The target is a DUF86 domain-containing protein, and the binder is a nanobody that sits on a mostly helical site with both nonpolar and charged side chains.

Target sequence: MSPRERQRLQDILVAIAVIRSHLERGDLNDGLVVDAVRVRLIEIGQAVKALPQELLAQEPALPWAQIAGMRDRLAHRYFDASHAILAATVNEDLPILEAAVGRLERIVADAAVWPRP

Starting nanobody: EVQLVESGGGVVQPGGSLRLSCAASGFTLSTYIMYWYRQAAGIERELIASITSSGYTYYVDSVKGRFTISRDNSENTMYLQMNSLRAEDTGLYYCARLEPLIFLDDDRKMYWGQGTLVTVSS

Structure prediction before any mutation:
């Protein structure tokens, strides 16, 4: 359970880092860049969906249901993420998510190292 | 209350210039991604330029090199400098801001201004 939780949190952080790498090579006007970013956002949604609710409740300001729902929205044939929606998600929302996941990682790490009497 | 008010539109000849303004109230403009959209008759609004909170700018290909987005944080105002104007630039120009923490929300909650009309005609 705890190793799975740590892996899901790491999956989110890695996906965010890969999105930044894609945007260093090109921009959201490039369809190949957009497709690569979409894959990473699906991975983030999948990882959030797999995390226990009690852990996510430690960061109540984030819209975890909407974040988890990114996978399903991106899978819909008619979902049209305009440049504005995609740009706001990757440039403004993901840094906030990254900070929250970093705090959750510390909570999980602290619980794992706590000695049992 | 979030409000956006565009101004600076008018009638110009091809090759001319205009500077549009977007005055914001109810929020600090510099902490959000801000957008310029335009709408030609019978067409959906289209994004033409944006500026991030860090100052990174984006332009669609049709306006690159001709249009410049900027802001003045002390006046809480965004600008669009439009040079080398063409007939196809005619339309209503809107500034816009998205609701924060959207994470690809289908319900695209944009705050829009009223628009300012730009007419490029000979």
């Amino acid at each position: 359970m705890s190793p799975r939780e740590r892996q899901r949190l790491q999956d989110i952080l890695v996906a965010i880092a890969v999105i930044r790498s894609h945007l260093e090579r090109g921009d959201l006007n490039d369809g190949l860049v957009v497709d690569a970013v979409r894959v990473r956002l699906i991975e983030i949604g999948q990882a959030v969906k797999a995390l226990p609710q009690e852990l996510l409740a430690q960061e109540p300001a984030l819209p975890w249901a909407q974040i988890a729902g990114m996978r399903d929205r991106l899978a819909h044939r008619y979902f049209d993420a305009s440049h504005a929606i995609l740009a706001a998600t990757v440039n403004e929302d993901l840094p906030i998510l990254e900070a929250a996941v970093g705090r959750l990682e510390r909570i999980v790490a602290d619980a794992a190292v706590w000695p049992r009497p | 209350e979030v409000q956006l008010v565009e101004s600076g539109g008018g009638v110009v000849q091809p090759g001319g210039s205009l500077r549009l303004s977007c005055a914001a109230s109810g929020f600090t403009l510099s902490t959000y991604i801000m957008y310029w959209y335009r709408q030609a008759a019978g067409i959906e609004r289209e994004l033409i330029a944006s500026i991030t909170s860090s100052g990174y700018t984006y332009y669609v290909d049709s306006v690159k090199g001709r249009f410049t987005i900027s802001r003045d944080n002390s006046e809480n105002t965004m600008y669009l400098q439009m040079n080398s104007l063409r007939a196809e630039d005619t339309g209503l120009y809107y500034c816009a801001r998205l609701e924060p923490l959207i994470f690809l929300d289908d319900d695209r909650k944009m705050y829009w201004g009223q628009g300012t009309l730009v007419t490029v005609s000979s």

Every structure and effect on binding here comes from computation, not experiment. Numbering is sequential along each chain, not by an antibody scheme, and all substitutions are in the nanobody.

Problem 1. Is it true that T31S, S53I and F103V together would leave binding unaffected? Thr31 (CDR1) grazes target Glu92, and Ser53 (CDR2) has no stable partner. Phe103 (CDR3) nestles among target Pro63, Ile67, Met70, Asp93 and Leu97.

Solution. No, predicted binding drops sharply, and the starting design stays. The variant cannot be placed reliably. Valine may be too short for that largely nonpolar pocket, though this step does not isolate it.

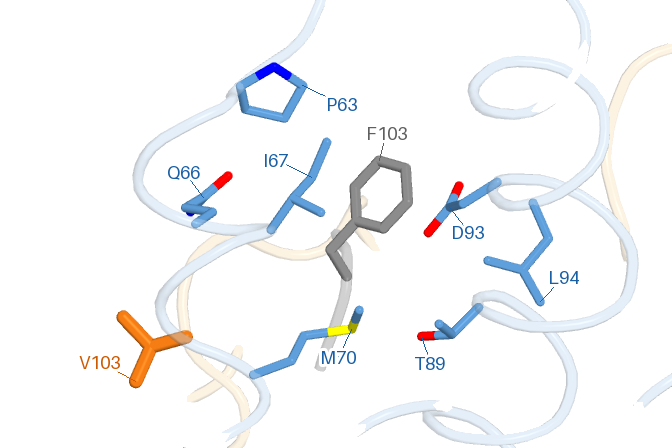
F103V overlaid on the earlier pose near target Pro63, Ile67 and Met70, with the old side chain gray, the new orange and target residues blue. Dashes in these pictures mark polar contacts in a single prediction; only those that persist from model to model count as bonds in the text.

Problem 2. Tell me if I33V with R108K compromises binding. Ile33 (CDR1) rests against target Ala87, Ala88 and Glu92, and Arg108 (CDR3) against target Ile85.

Solution. It doesn't; it greatly strengthens predicted binding, and both substitutions carry forward. Val33 leaves target Ala88 but forms a backbone hydrogen bond to Glu92. Binder Thr52 now meets target Asn91, while Lys108 only brushes target Gln66. The smaller valine may let CDR1 settle closer, but either substitution could be responsible.

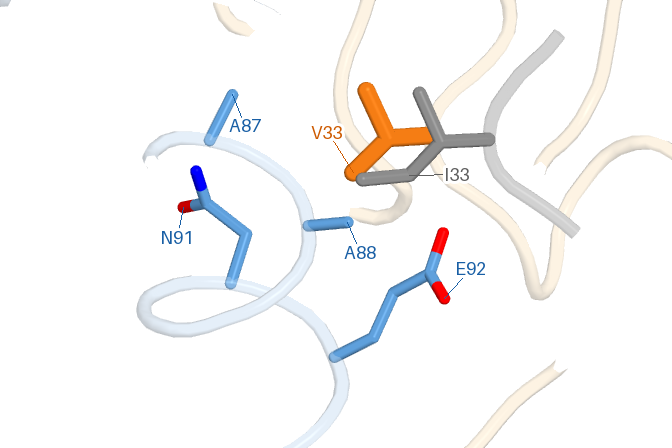
I33V beside target Ala87, Ala88, Asn91 and Glu92.

Problem 3. Is Y35W with Y58F a gain or a loss for binding? Tyr35 (CDR1) touches target Ala84 and hydrogen-bonds to its backbone. Tyr58 (CDR2) lies against target Asn29 and His83.

Solution. A large predicted loss. Trp35 touches target Ala84 and Ala88 without that bond, and Phe58 shifts to target Asp27. Binder Lys64 gains a salt bridge there, but binder Val33 loses its backbone bond. Added bulk and missing hydroxyls may tilt the nanobody.

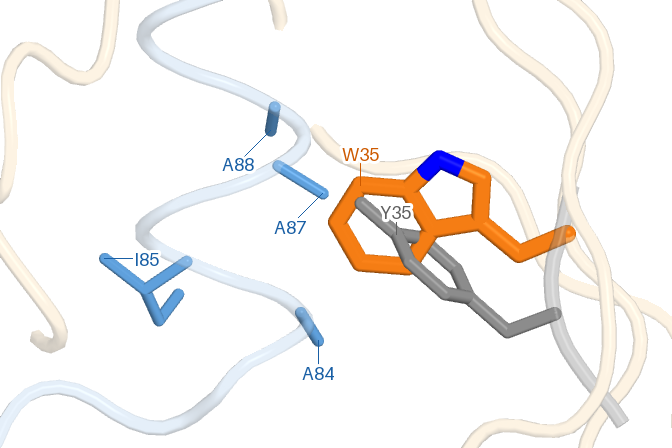
Y35W beside target Ala84 and Ala88.

Problem 4. Would L101G, I102L and D106E, all in CDR3, leave binding unaffected? Leu101 contacts target Pro63 and Ile96, Ile102 contacts target Ile85 and Ala88, and both backbones bond to target Asp93. Asp106 forms a salt bridge with target Arg73.

Solution. No, modelled binding falls steeply. Gly101 keeps only the backbone bond, Leu102 makes glancing contacts, and Glu106 loses the bridge. Reduced packing and a more flexible loop may both contribute.

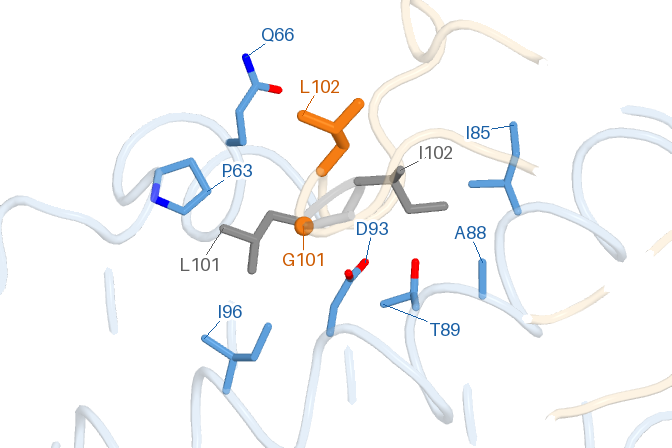
I102L and L101G near target Pro63, Ile85, Asp93 and Ile96.

Problem 5. Tell me if T52K with S53E, in CDR2, compromises binding. Thr52 leans on target Asn91, which Ser53 just reaches.

Solution. Yes, predicted binding is severely compromised. No dependable pose emerges, so contacts cannot explain why. Long, charged side chains may fit poorly where small ones sat.

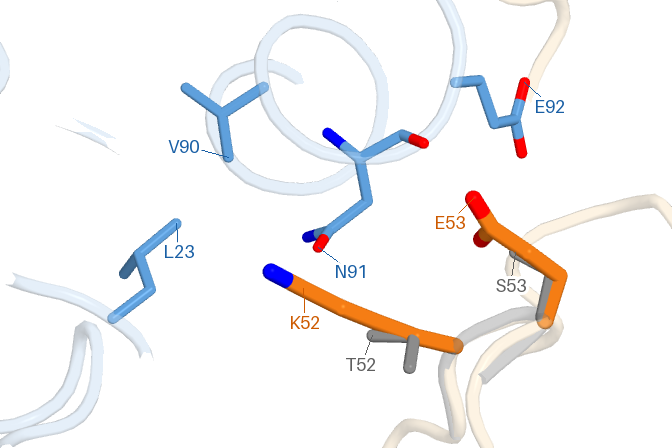
T52K and S53E overlaid on the earlier pose near target Asn91 and Glu92.

Problem 6. In your view, is L98F a gain or a loss? Leu98 (CDR3) touches target Ile85.

Solution. A predicted gain, and Phe98 joins the best design so far. Its ring spans target Ala84, Ile85 and Ala88. The small alanines probably leave a shallow nonpolar surface that a broader side chain covers better.

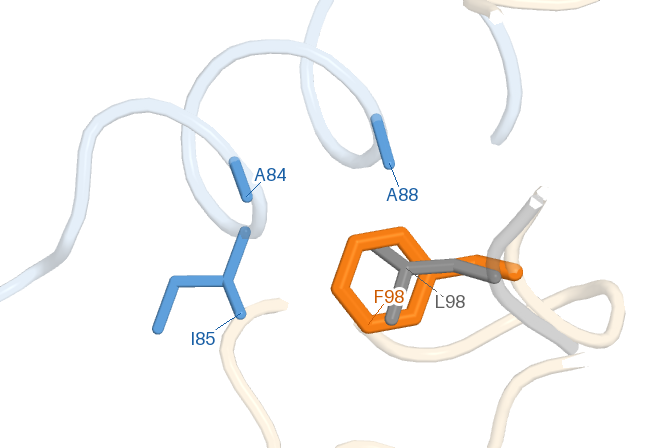
L98F against target Ala84, Ile85 and Ala88.

Problem 7. Is it true that S53Q, L104Y and D106W would leave binding unchanged? Ser53 has no lasting contact, and Asp106 now touches target Phe79. Leu104 (CDR3) sits among target Met70, Leu74, Phe79, Ile85, Leu86 and Thr89.

Solution. No, computed binding is far weaker, and the pose is uncertain. Tyrosine may be too large and polar for leucine's pocket, although the other substitutions could share the blame.

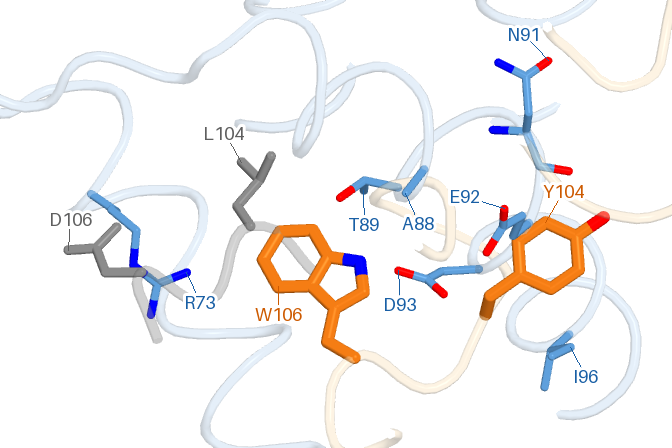
L104Y and D106W overlaid on the earlier pose near target Arg73, Thr89 and Asp93.

Problem 8. Does T31N with D106F compromise binding? Thr31 now has no steady partner, and Asp106 lies against target Phe79.

Solution. No, predicted binding is about the same, and neither substitution is kept. Asn31 grazes target Glu92, and Phe106 touches target Phe79 and Ile85. The added contacts bring no evident benefit.

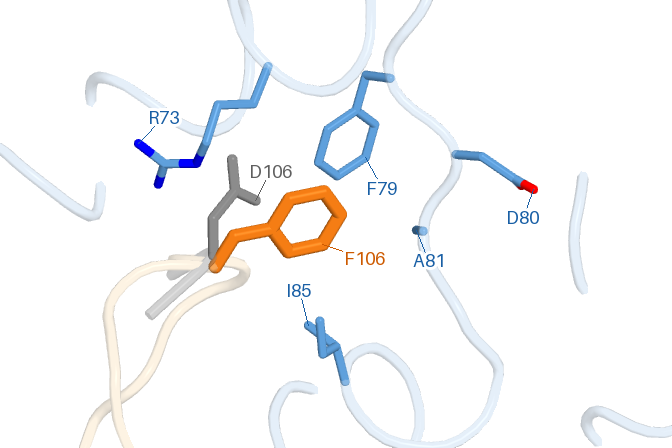
D106F near target Phe79 and Ile85.

Problem 9. Would you call V33P, Y58H and I102T together a gain or a loss? Val33 touches target Ala87, Asn91 and Glu92, bonding to the last through its backbone. Tyr58 meets target Asn29 and His83, and Ile102 target Ile85 and Ala88.

Solution. A heavy predicted loss, with no trustworthy pose. Proline lacks a backbone amide hydrogen and restricts loop shape, making it one plausible cause.

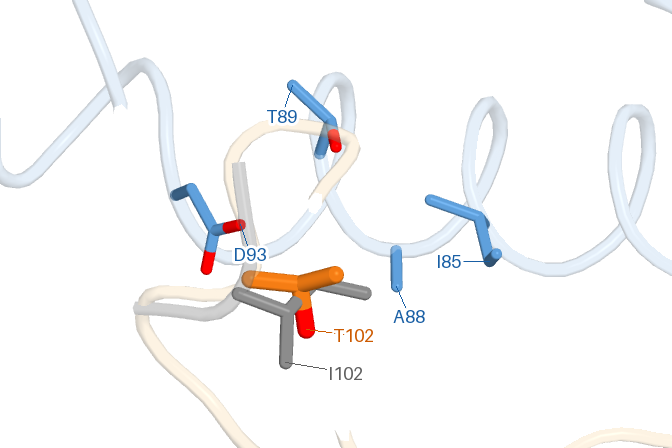
I102T near target Ile85, Ala88 and Asp93.

Problem 10. Would Y35H leave binding unaffected? Tyr35 rests on target Ala84 and hydrogen-bonds to its backbone.

Solution. No, binding is expected to drop. His35 still touches target Ala84 but loses the bond, probably because it is shorter. Binder Leu47 and Ser50 also let go of target His83, and binder Tyr58 of target Asn29.

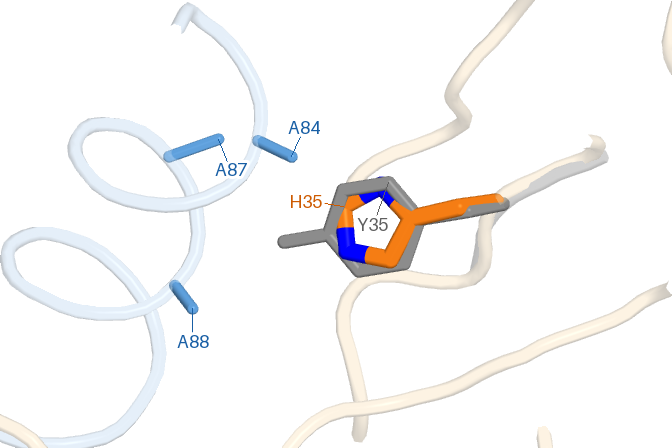
Y35H beside target Ala84, Ala87 and Ala88.

Problem 11. Tell me if Y35K, Y56R and F103V compromise binding. Tyr35 bonds to target Ala84, Tyr56 (CDR2) touches target Asp27, and Phe103 fills the pocket around target Ile67.

Solution. Yes, modelled binding suffers greatly, and no reliable placement is found. Three aromatic rings disappear together. The result fits the earlier losses involving positions 35 and 103 without singling out either.

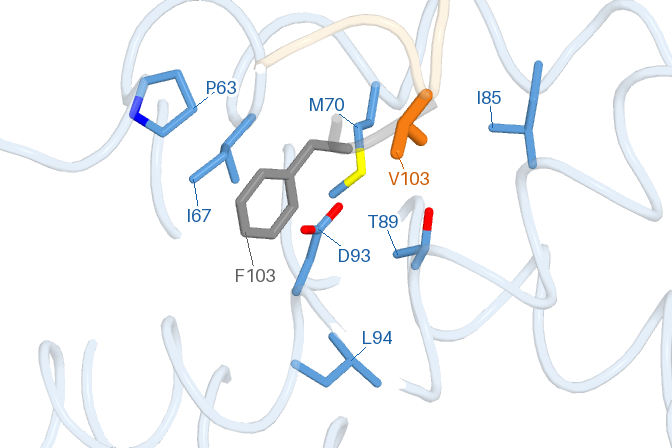
F103V near target Pro63, Ile67 and Met70.

Problem 12. Is F98M a gain or a loss? Phe98 covers target Ala84, Ile85 and Ala88.

Solution. Seemingly neither; the prediction is a wash, and Phe98 stays. Met98 reaches the same residues, suggesting that nonpolar reach matters more here than aromaticity.

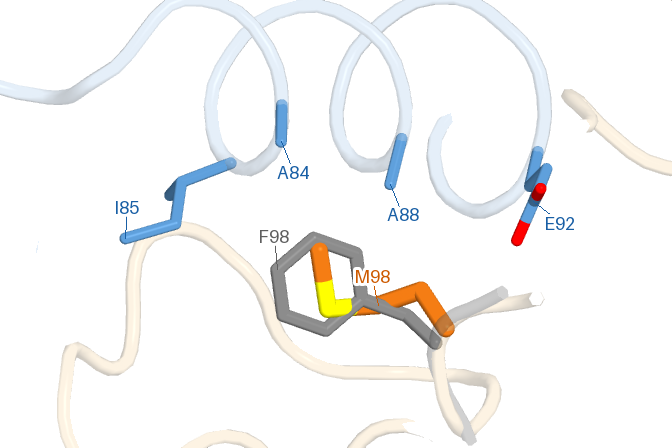
F98M against target Ala84, Ile85 and Ala88.

Problem 13. Is it true that F98V, replacing the same ring over target Ala84, Ile85 and Ala88, would leave binding unaffected?

Solution. No, predicted binding drops sharply. Val98 reaches only target Ala88, which binder Ile102 stops touching. Valine is nonpolar but apparently too short to cover the patch.

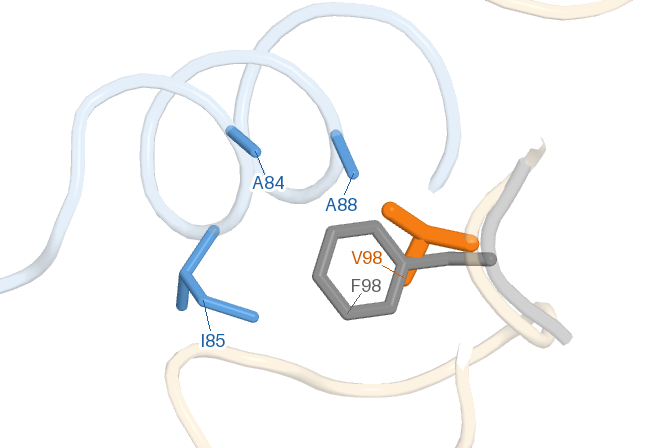
F98V beside target Ala84, Ile85 and Ala88.

Problem 14. Do V33I, F98L and D106P compromise binding? Val33 meets target Ala87, Asn91 and Glu92, Phe98 covers its patch, and Asp106 touches target Phe79.

Solution. Yes, computed binding weakens. Ile33 keeps the backbone bond to target Glu92, so that bond does not require valine. Leu98 misses target Ala88, and Pro106 only skims target Arg73 and Ile85. Undoing step 6 probably explains part of the loss.

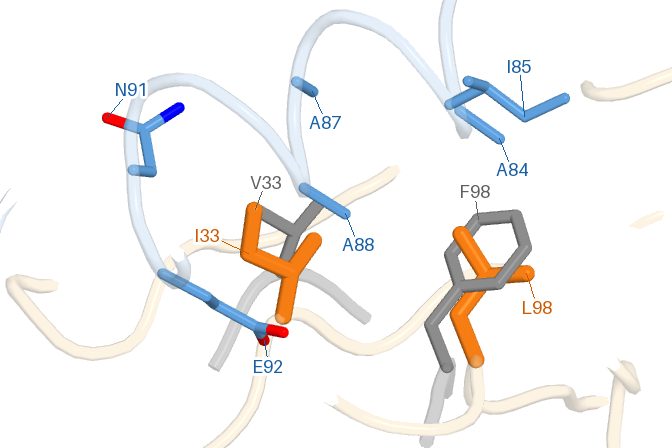
V33I and F98L near target Ala84, Ile85, Ala88 and Glu92.

Problem 15. In your view, is Y56W with F103L a gain or a loss? Tyr56 touches target Asp27, and Phe103 extends into its pocket as far as target Leu97.

Solution. A large predicted loss. Trp56 retains its partner, but Leu103 falls short of target Leu97. CDR3 loses its backbone bonds to target Arg73, and binder Asp105 its bond to target Gln66. Despite new contacts nearby, an underfilled pocket may unsettle the loop.

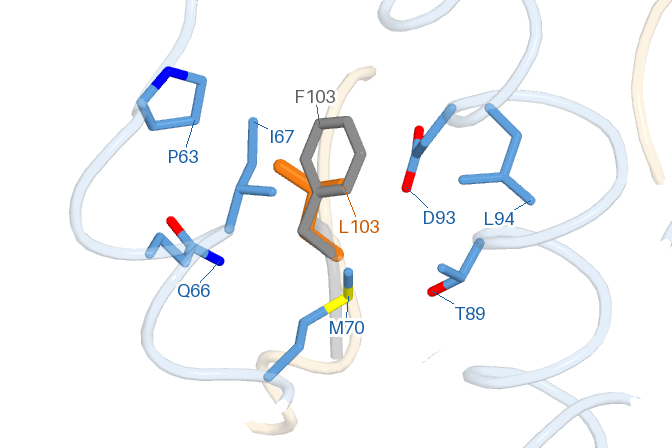
F103L near target Pro63, Gln66, Ile67 and Met70.

Problem 16. Would Y56N, L101Y and F103L leave binding unchanged? Tyr56 touches target Asp27, and Phe103 occupies its pocket. Leu101 contacts target Pro63 and Ile96, with a backbone bond to Asp93.

Solution. No, binding is predicted to fall. Asn56 has no stable contact, and Tyr101 keeps the packing but loses the bond. Leu103 gains a backbone bond to target Thr89 yet misses Pro63 and Leu97, again suggesting that leucine fills the pocket less well.

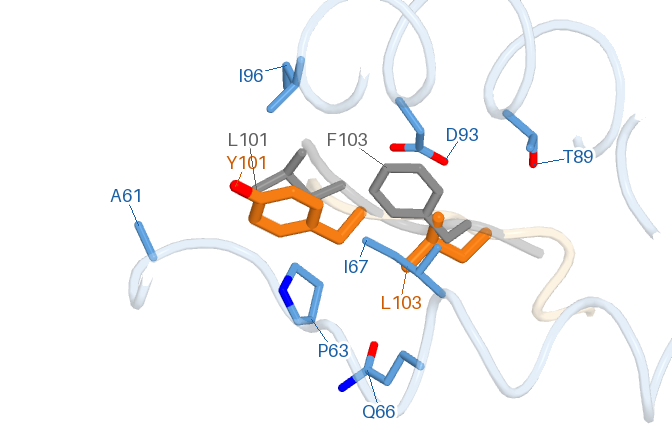
F103L and L101Y near target Pro63, Ile67, Asp93 and Ile96.

Problem 17. Tell me if Y56N, I102K and K108R compromise binding. Tyr56 touches target Asp27, and Lys108 has no steady partner. Ile102 contacts target Ile85 and Ala88, with a backbone bond to Asp93.

Solution. They don't; predicted binding strengthens, and all three are kept. Asn56 disengages and Lys102 only brushes target Gln66 and Asp93, but Arg108 forms salt bridges with target Glu92 and Asp93. Binder Phe103 also engages target Thr89, while some contacts elsewhere lapse. Charge pairing plausibly outweighs the losses. The starting Arg108 lacks these bridges, so they probably depend on the other substitutions.

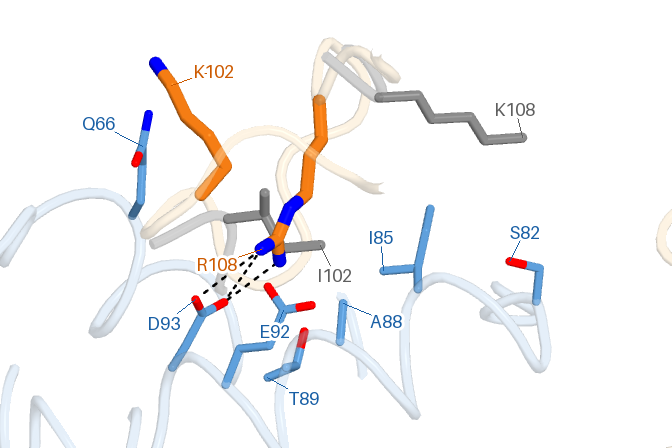
I102K and K108R near target Gln66, Glu92 and Asp93.

The best design overall comes from step 17 and is predicted to bind far better than the start. It carries I33V, Y56N, L98F and I102K, with arginine restored at 108.

Final nanobody: EVQLVESGGGVVQPGGSLRLSCAASGFTLSTYVMYWYRQAAGIERELIASITSSGNTYYVDSVKGRFTISRDNSENTMYLQMNSLRAEDTGLYYCARFEPLKFLDDDRKMYWGQGTLVTVSS

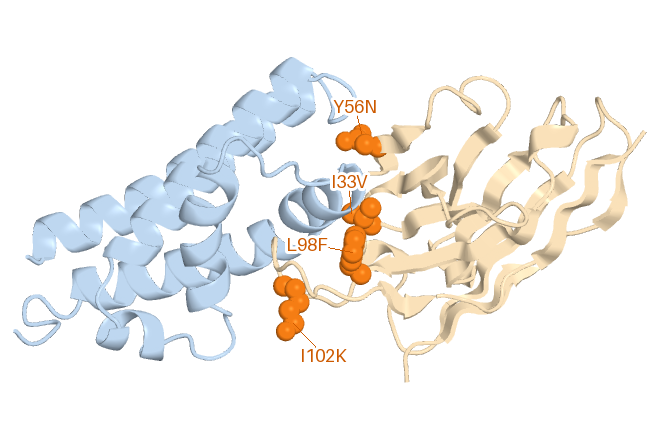
The final complex, with the target pale blue, the nanobody pale orange and side chains that differ from the start as orange spheres.

Against this target, the predictions favor a CDR3 that places Phe103 and Leu104 in the nonpolar pockets around target Met70, with backbone bonds to target Arg73, Thr89 and Asp93. They favor phenylalanine or methionine at binder position 98 to cover target Ala84, Ile85 and Ala88, and tyrosine at 35 to reach the target backbone. Binder Val33, a small residue at 52 and Arg108 facing the target's acidic pair also appear suitable, though that evidence comes from combined substitutions.

The predictions argue against valine at 98 and histidine at 35. Less directly, they disfavor shrinking 103, enlarging 35 or 104, placing proline at 33 or glycine at 101, and adding long, charged side chains at 52 and 53.